A tyrosine, a flat aromatic ring tipped with a hydroxyl, sat on a helix of our target, the yippee-like protein from Paramecium.

The target sequence was: MGRLILEYLDGNRIYVCKKCRIHLTNFQNRISKNFKGGTGQAYLFDLGINYHVGLPVDKDLLTGKHTVQDLMCNGCCEIIGWKYIKAFRESEKYKEGKIIIEKYFIEKIKWK

The starting design, an 88-residue minibinder, was: MQERLIEFFLKNMPGLSPSKAEMYADIAYDYVESQALAGEGDSEEEDEEDEEIYLRLAAKFRSPAKRRLFEQYIRDLIEELRRLRRNQ

A model of the two together, with the target as the first chain:
Amino acid sequence: MGRLILEYLDGNRIYVCKKCRIHLTNFQNRISKNFKGGTGQAYLFDLGINYHVGLPVDKDLLTGKHTVQDLMCNGCCEIIGWKYIKAFRESEKYKEGKIIIEKYFIEKIKWK
Amino acid sequence: MQERLIEFFLKNMPGLSPSKAEMYADIAYDYVESQALAGEGDSEEEDEEDEEIYLRLAAKFRSPAKRRLFEQYIRDLIEELRRLRRNQ
């Protein structure tokens, strides 16, 4: 809403929002690129900043039932991915607490 | 190939949860695919990034002998995937 208080990450390989350029996560937190969202390829990250989440929703994904929240950029309020809250299959529980950001919405930059 | 990677991690990292094994298998698969498809559209930067993440995974093996076993297994999988793609 009005003025933002923005966080910044350590390291020099940062993923920023393409639209508003705020820092969202970094390469150090990238776990896997073997994910897909509505716009195409998506990345699983261990941690992100400068985002907020929507209401929890149960969804039946290819890997089973999950509870997820829309993940929204704090700068432009675009929905850019989702956050895993609960994975009902034991083999999928590593996703809990982690975030997906779709590649379409982000750009990697070198940050000093 | 995913299931085989999961089994490898469960066998060679005692105490590893099935969920962690699947996560590690995703990372390893990304690297195998990256190497098997080298020069087919991925940028050199993405190949370097995939390798960097793979190396961090390899470093999680506590024993140098286990790490070498993992690295050899990965090399074998890369070659297997290359052969399969040549026969398609």
């Amino acid at each position: 809403m009005g003025r933002l208080i923005l966080e910044y990450l350590d390291g020099n390989r940062i993923y920023v929002c393409k639209k508003c350029r705020i820092h969202l996560t970094n390469f150090q937190n990238r776990i896997s690129k073997n994910f897909k969202g509505g716009t195409g390829q998506a990345y699983l990250f261990d941690l992100g900043i400068n985002y907020h989440v929507g209401l929890p929703v149960d969804k039946d994904l290819l890997t089973g039932k999950h509870t997820v929240q829309d993940l929204m950029c704090n700068g432009c309020c675009e929905i850019i991915g989702w956050k895993y809250i609960k994975a009902f299959r034991e083999s999928e529980k590593y996703k809990e607490g982690k975030i997906i950001i779709e590649k379409y919405f982000i750009e990697k930059i070198k940050w000093k | 190939m995913q299931e085989r990677l999961i089994e490898f991690f469960l066998k060679n990292m005692p105490g590893l949860s099935p969920s962690k094994a699947e996560m590690y298998a995703d990372i390893a698969y990304d690297y195998v695919e990256s190497q098997a498809l080298a020069g087919e559209g991925d940028s050199e930067e993405e190949d370097e990034e995939d390798e960097e993440i793979y190396l961090r995974l390899a470093a999680k093996f506590r024993s140098p002998a286990k790490r070498r076993l993992f690295e050899q297994y990965i090399r074998d999988l890369i070659e297997e995937l290359r052969r399969l793609r040549r026969n398609q």

Nothing was measured in a lab: every structure was computed, and every outcome was called from the predicted interface. Each variant made swaps in the best binder so far, which we'll call the incumbent.

## Variant 1

We began with Asp30→Gln in the binder's second helix and Glu49→Met in its third. The starting design had no reliable pose, so neither old residue had contacts we could trust. The swaps left it a weaker binder in the prediction. It still had no settled position, and contacts could not tell us why.

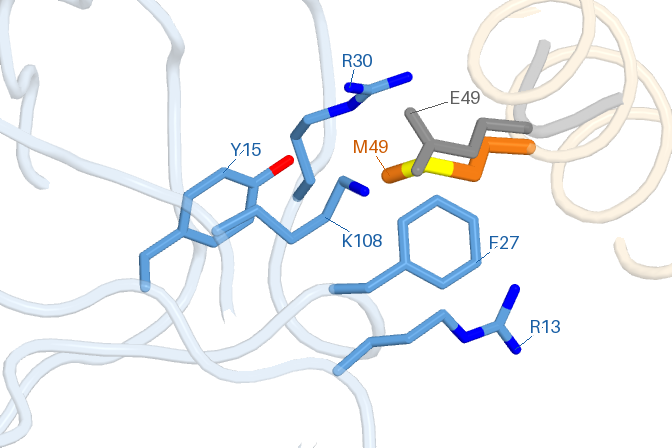
Glu49→Met is shown with the old side chain gray, the new one orange, and target Arg13, Tyr15, Phe27, Arg30 and Lys108 blue. These views use one predicted model apiece and draw its polar contacts as dashes; the text counts only contacts that most of the models share.

## Variant 2

Next came Ser19→Phe in helix 2 and Arg56→Thr in helix 3. Judged against the incumbent, this variant's predicted hold was looser. Its placement remained uncertain, leaving the loss unexplained.

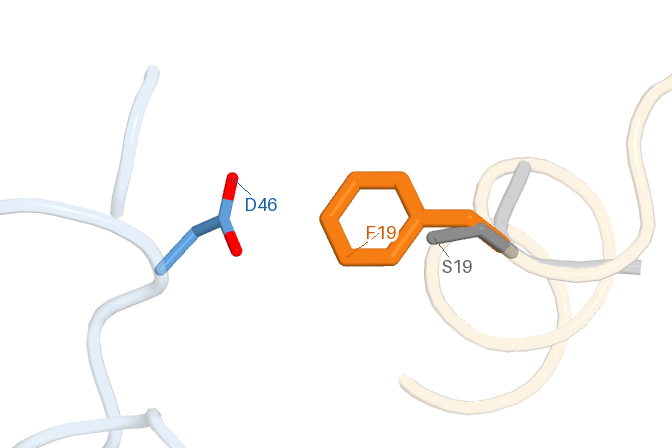
Ser19→Phe is shown with target Asp46, the old binder laid onto the new pose.

## Variant 3

Met23→Glu and Tyr29→Leu changed helix 2, while Ile53→Thr changed helix 3. With these swaps, affinity was expected to decrease. Two hydrophobic side chains had turned polar, but without a credible pose we could not say whether that mattered.

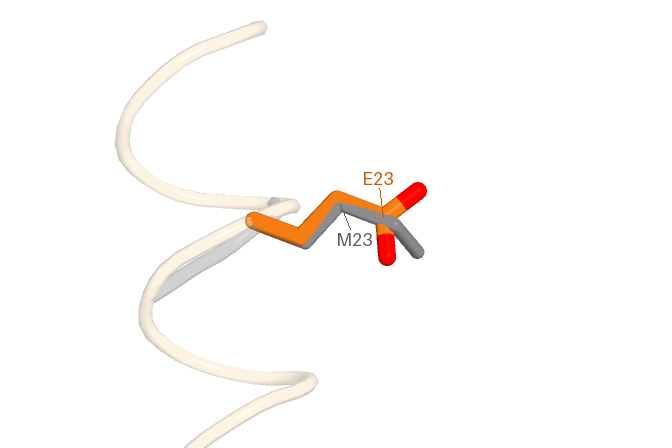
Met23→Glu is shown with the old binder laid onto the new pose and no target residue near enough to draw.

## Variant 4

Met23→Glu returned, now with Arg75→Asp in helix 4. As a result, predicted affinity was lost, and again no dependable pose emerged. The shared swap at position 23 was a suspect, though it was never tried alone.

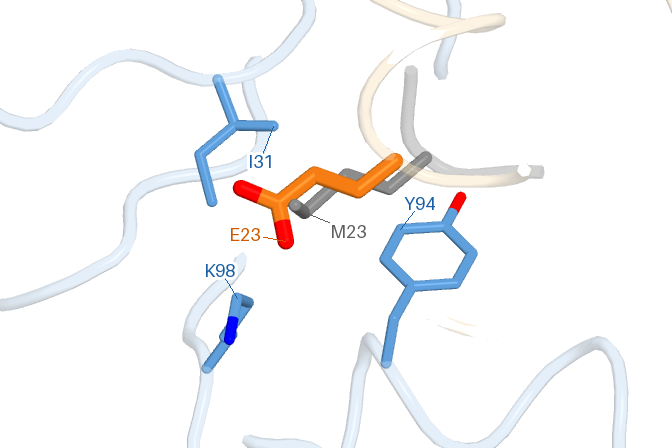
Met23→Glu appears with target Ile31, Tyr94 and Lys98.

## Variant 5

Ile27→Trp enlarged a side chain in helix 2, while Glu45→Met and Glu49→Tyr removed two acids from helix 3. This binder was predicted to bind less avidly than the incumbent. There was no trustworthy interface to supply a reason.

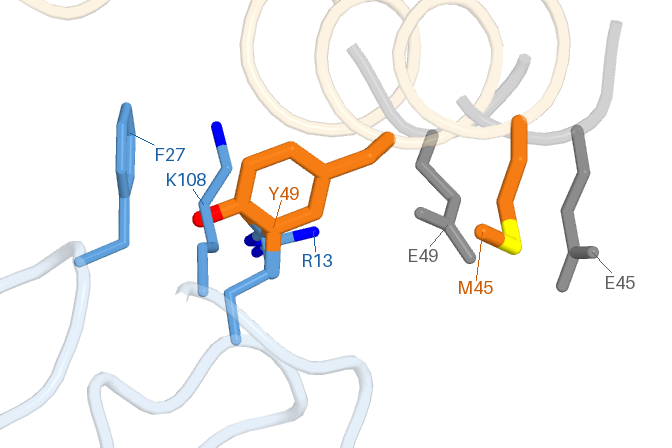
Glu49→Tyr and Glu45→Met appear with target Arg13, Phe27 and Lys108, the old binder laid onto the new pose.

## Variant 6

Asp26→Phe in helix 2 and Glu49→Gln in helix 3 each removed a negative charge. They left the design a weaker predicted binder, still without a clear pose to interpret. The starting design remained the incumbent.

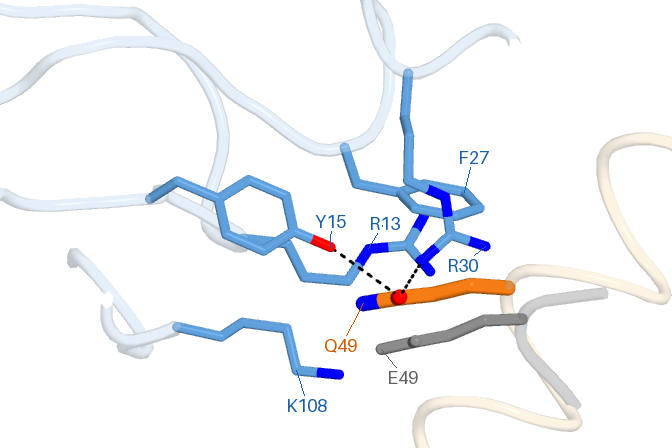
Glu49→Gln appears with target Arg13, Tyr15, Phe27, Arg30 and Lys108.

## Variant 7

Gln2→Arg in helix 1 came with Glu22→Ala in helix 2; neither old residue had an established partner. Against the incumbent, the modelled hold was far firmer, and both swaps were carried forward.

Now we had a well-defined pose. Binder Arg2 formed a salt bridge with target Glu92, despite the like charge of target Lys95 nearby, and Ala22 nestled against target Ser91 and Tyr94. Plausibly, a methyl group fitted where a long acid could not, while arginine added attraction, but their contributions could not be separated.

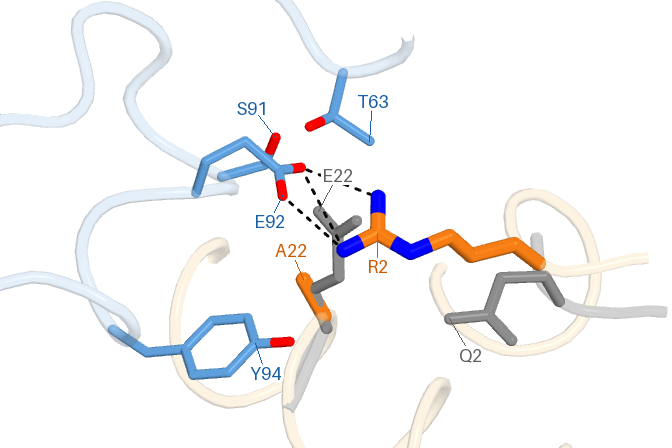
Glu22→Ala and Gln2→Arg are shown with target Thr63, Ser91, Glu92 and Tyr94.

## Variant 8

Asp26→Asn altered a hydrogen-bond partner of target Tyr94, and Ile27→Phe a side chain resting on target Ile31. With this pair, affinity was expected to fall sharply.

Both contacts survived, and Asn26 also leaned on target Ser32. However, binder Ala22 lost target Ser91, and binder Asp30 lost its hydrogen bond and packing with target Ser32. Perhaps the bulkier ring nudged the helix out of place.

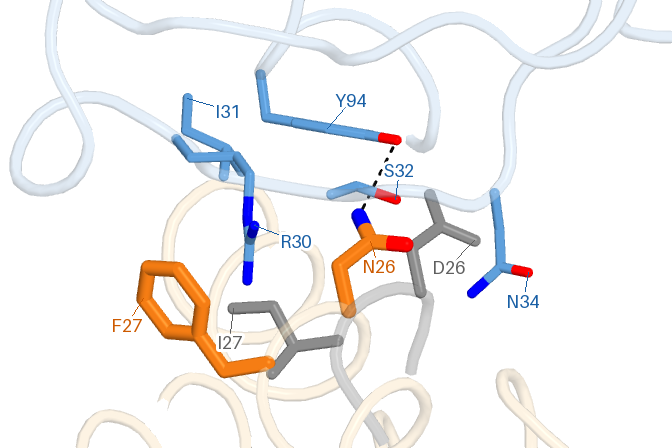
Asp26→Asn and Ile27→Phe are shown with target Arg30, Ile31, Ser32, Asn34 and Tyr94.

## Variant 9

Here the swaps were Ala22→Ser, Glu45→Trp and Asp50→Met. Ala22 had lain against target Ser91 and Tyr94; in helix 3, Glu45 had formed a salt bridge with target Lys108, and Asp50 with target Arg30 and Lys33. As a result of the swaps, much predicted affinity was lost. The pose became unreliable, probably because two acids facing a basic patch were gone.

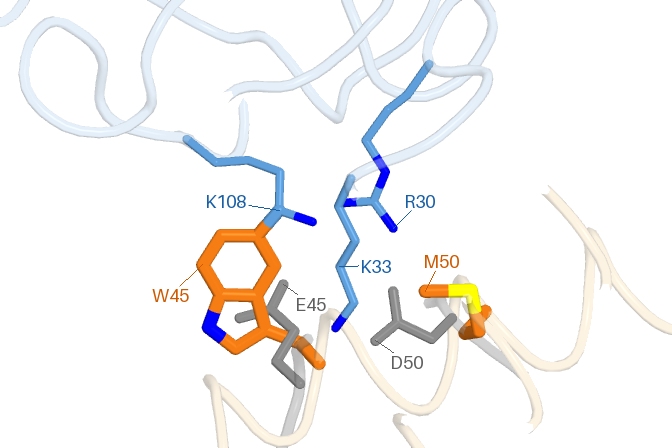
Glu45→Trp and Asp50→Met appear with target Arg30, Lys33 and Lys108.

## Variant 10

Asp26→Asn and Ile27→Ser revisited the partners of target Tyr94 and Ile31. Alongside them, Glu46→Asp shortened a helix 3 acid that paired with target Lys33 and Lys103 and hydrogen-bonded to target Tyr43. This binder was predicted to bind far less avidly than the incumbent. No convincing pose remained; shorter reach and lost hydrophobic packing may both have contributed.

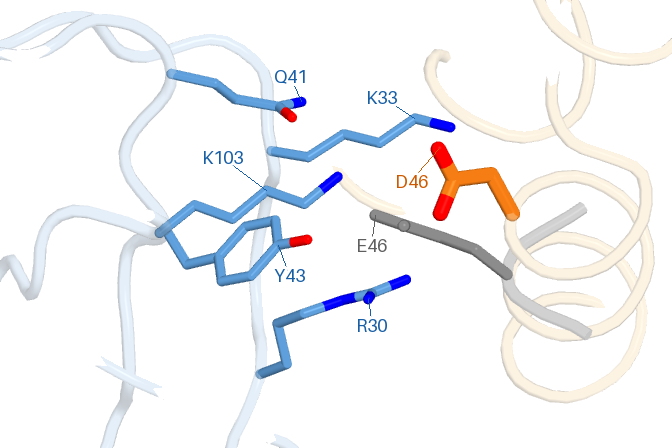
Glu46→Asp appears with target Arg30, Lys33, Gln41, Tyr43 and Lys103.

## Variant 11

In helix 2, Pro18→Glu replaced a residue grazing target Ser91, and Tyr29→Leu one lying against target Asn34. The swaps left the design a stronger predicted binder, and it became the incumbent.

Glu18 now settled against Ser91, while Leu29 only brushed Asn34. Closer contact at position 18 may have helped, as may leucine's liking for helices.

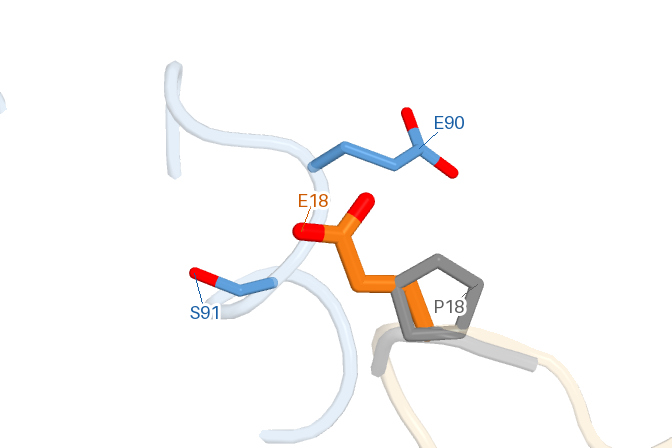
Pro18→Glu is shown with target Glu90 and Ser91.

## Variant 12

Asp26→Gln lengthened and neutralized the partner of target Tyr94, and Arg56→Ala trimmed a residue skimming target Gln28. Judged against the incumbent, the computed hold was looser.

Gln26 kept the hydrogen bond and lay against Tyr94, while Ala56 had no lasting contact. Elsewhere, binder Arg2 gained a hydrogen bond to the target backbone, but binder Glu18, Ser19 and Ile27 lost contacts, and Glu18 neared the like-charged target Glu90. That suggested a shift along helix 2.

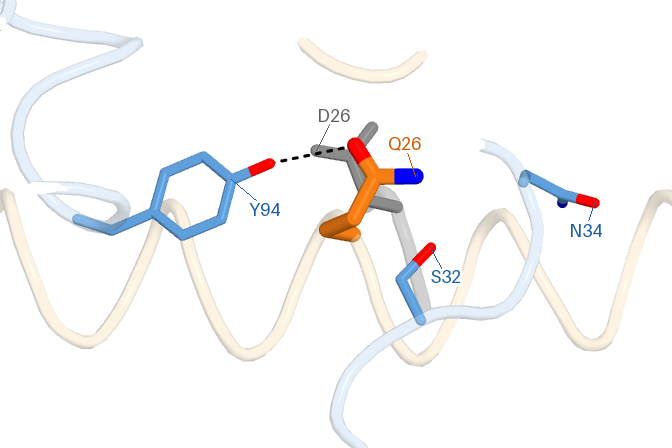
Asp26→Gln is shown with target Ser32, Asn34 and Tyr94.

## Variant 13

Glu18→Leu and Asp26→Glu changed the residues meeting target Ser91 and Tyr94, respectively. With these swaps, affinity was expected to decrease.

Leu18 rested on target Glu90, and Glu26 made only glancing contacts, without the hydrogen bond. The salt bridge from binder Arg2 and the hydrogen bond from binder Glu46 also disappeared. Position 26 had kept its charge, so extra length was a possible cause, as was the leucine.

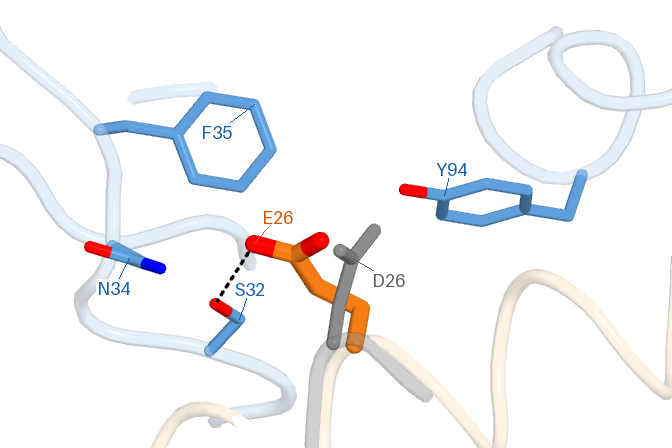
Asp26→Glu appears with target Ser32, Asn34, Phe35 and Tyr94.

## Variant 14

Asp42→Glu and Ser43→Asp lay in a binder loop, and Asp47→Val in helix 3. Only Asp42 had engaged the target steadily, through salt bridges to its Lys33 and Lys103. As a result of the swaps, predicted affinity was gained, and all three were carried forward.

None of the new residues kept a steady contact, so the interface did not explain the gain.

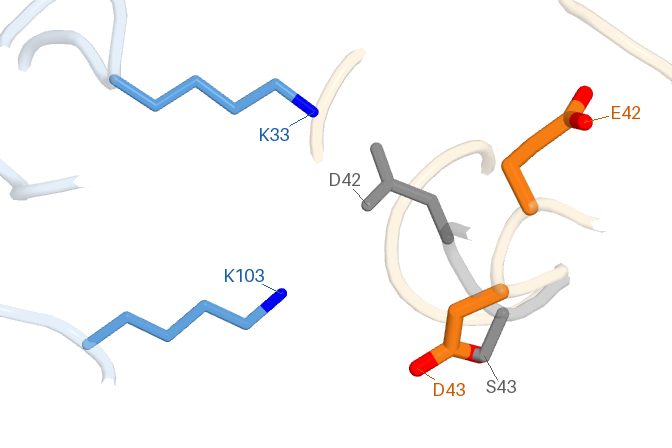
Asp42→Glu and Ser43→Asp appear with target Lys33 and Lys103.

## Variant 15

Asp26→Ala replaced the hydrogen-bond partner of target Tyr94. Glu52→Gln neutralized a helix 3 acid that paired with target Arg13 and lay against target Phe27. This binder was expected to bind less avidly than the incumbent.

Ala26 only grazed target Ser32 and Tyr94. Gln52 stayed against Phe27, but its link to Arg13 was now a neutral hydrogen bond. Either change could have carried the cost.

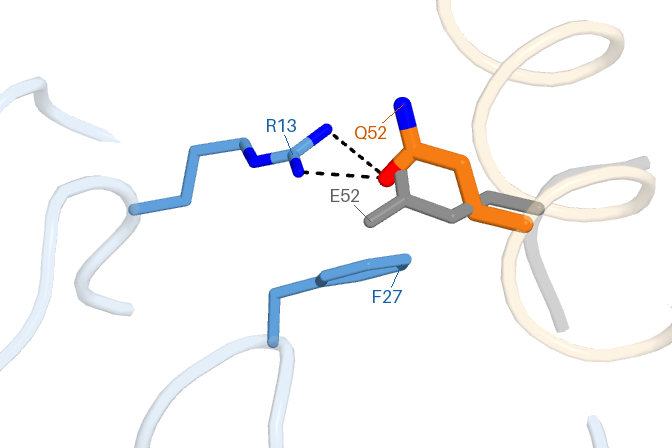
Glu52→Gln is shown with target Arg13 and Phe27.

## Variant 16

Met23→Phe, Asp30→Asn and Ile53→Asp came together. Met23 had rested on target Ile31 and Tyr94, and Ile53 on target Phe27. Asp30 had hydrogen-bonded to target Ser32 and the backbone of target Lys33 and Asn34. The swaps left a far weaker predicted binder, with no definite pose.

A rigid ring may have fitted poorly, an amide may have held the backbone less well, and an acid probably suited Phe27 less than isoleucine had.

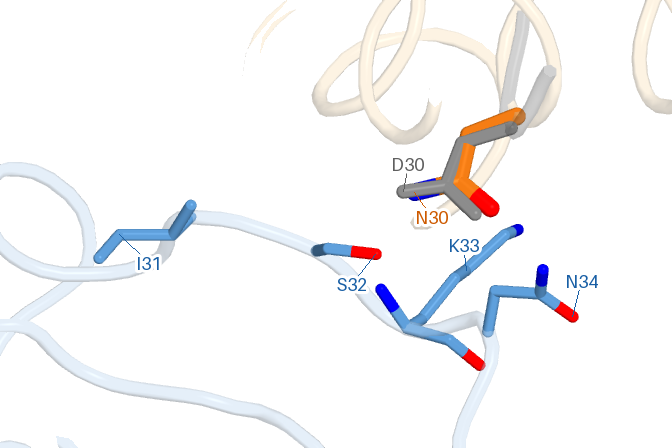
Asp30→Asn is shown with target Ile31, Ser32, Lys33 and Asn34, the variant laid onto the earlier design's pose.

## Variant 17

Ala22→Gly removed the methyl against target Ser91 and Tyr94, and Asp26→Ala again replaced the acid bonded to Tyr94. Against the incumbent, the predicted hold was neither clearly firmer nor looser, so the incumbent stayed.

Both new residues made only light contact. Binder Arg2 and Glu18 gained contacts with target Ser91 and Glu90, perhaps offsetting packing lost by binder Asp30 and Glu49. The Asp26 hydrogen bond thus looked dispensable here, which pointed tentatively to Glu52→Gln as the cost in variant 15.

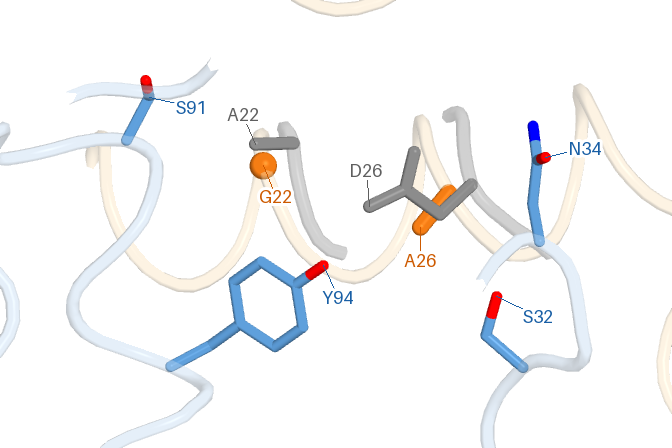
Asp26→Ala and Ala22→Gly appear with target Ser32, Asn34, Ser91 and Tyr94.

## What the target wanted

The best design was variant 14, predicted to bind far better than the start. It carried Gln2→Arg, Pro18→Glu, Glu22→Ala, Tyr29→Leu, Asp42→Glu, Ser43→Asp and Asp47→Val.

Its sequence was: MRERLIEFFLKNMPGLSESKAAMYADIALDYVESQALAGEGEDEEEVEEDEEIYLRLAAKFRSPAKRRLFEQYIRDLIEELRRLRRNQ

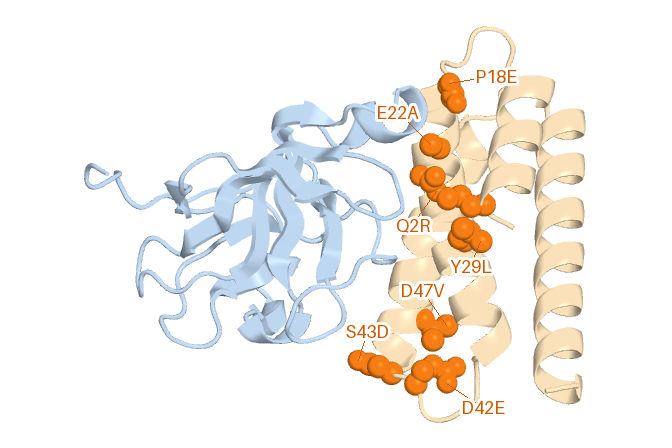
The final complex shows the target pale blue, the binder pale orange, and side chains differing from the start as orange spheres.

Because swaps always came in groups, the lessons were inferences. Around target Tyr94, the predictions favored a small binder residue at 22, Glu18 against target Ser91, Ser19 bonded to the tyrosine's backbone, and Arg2 reaching target Glu92. Along the target loop, they favored hydrophobic Met23 and Ile27 on target Ile31, with Asp30 accepting hydrogen bonds. Position 26 suited aspartate and tolerated alanine in one pairing, while every variant with something larger there fared worse.

On helix 3, the predictions favored acids at 45, 46, 49, 50 and 52, facing target Arg13, Arg30, Lys33 and Lys108, with Ile53 on target Phe27. They argued against neutralizing those acids, crowding positions 26 and 27, or making the hydrophobic contacts polar.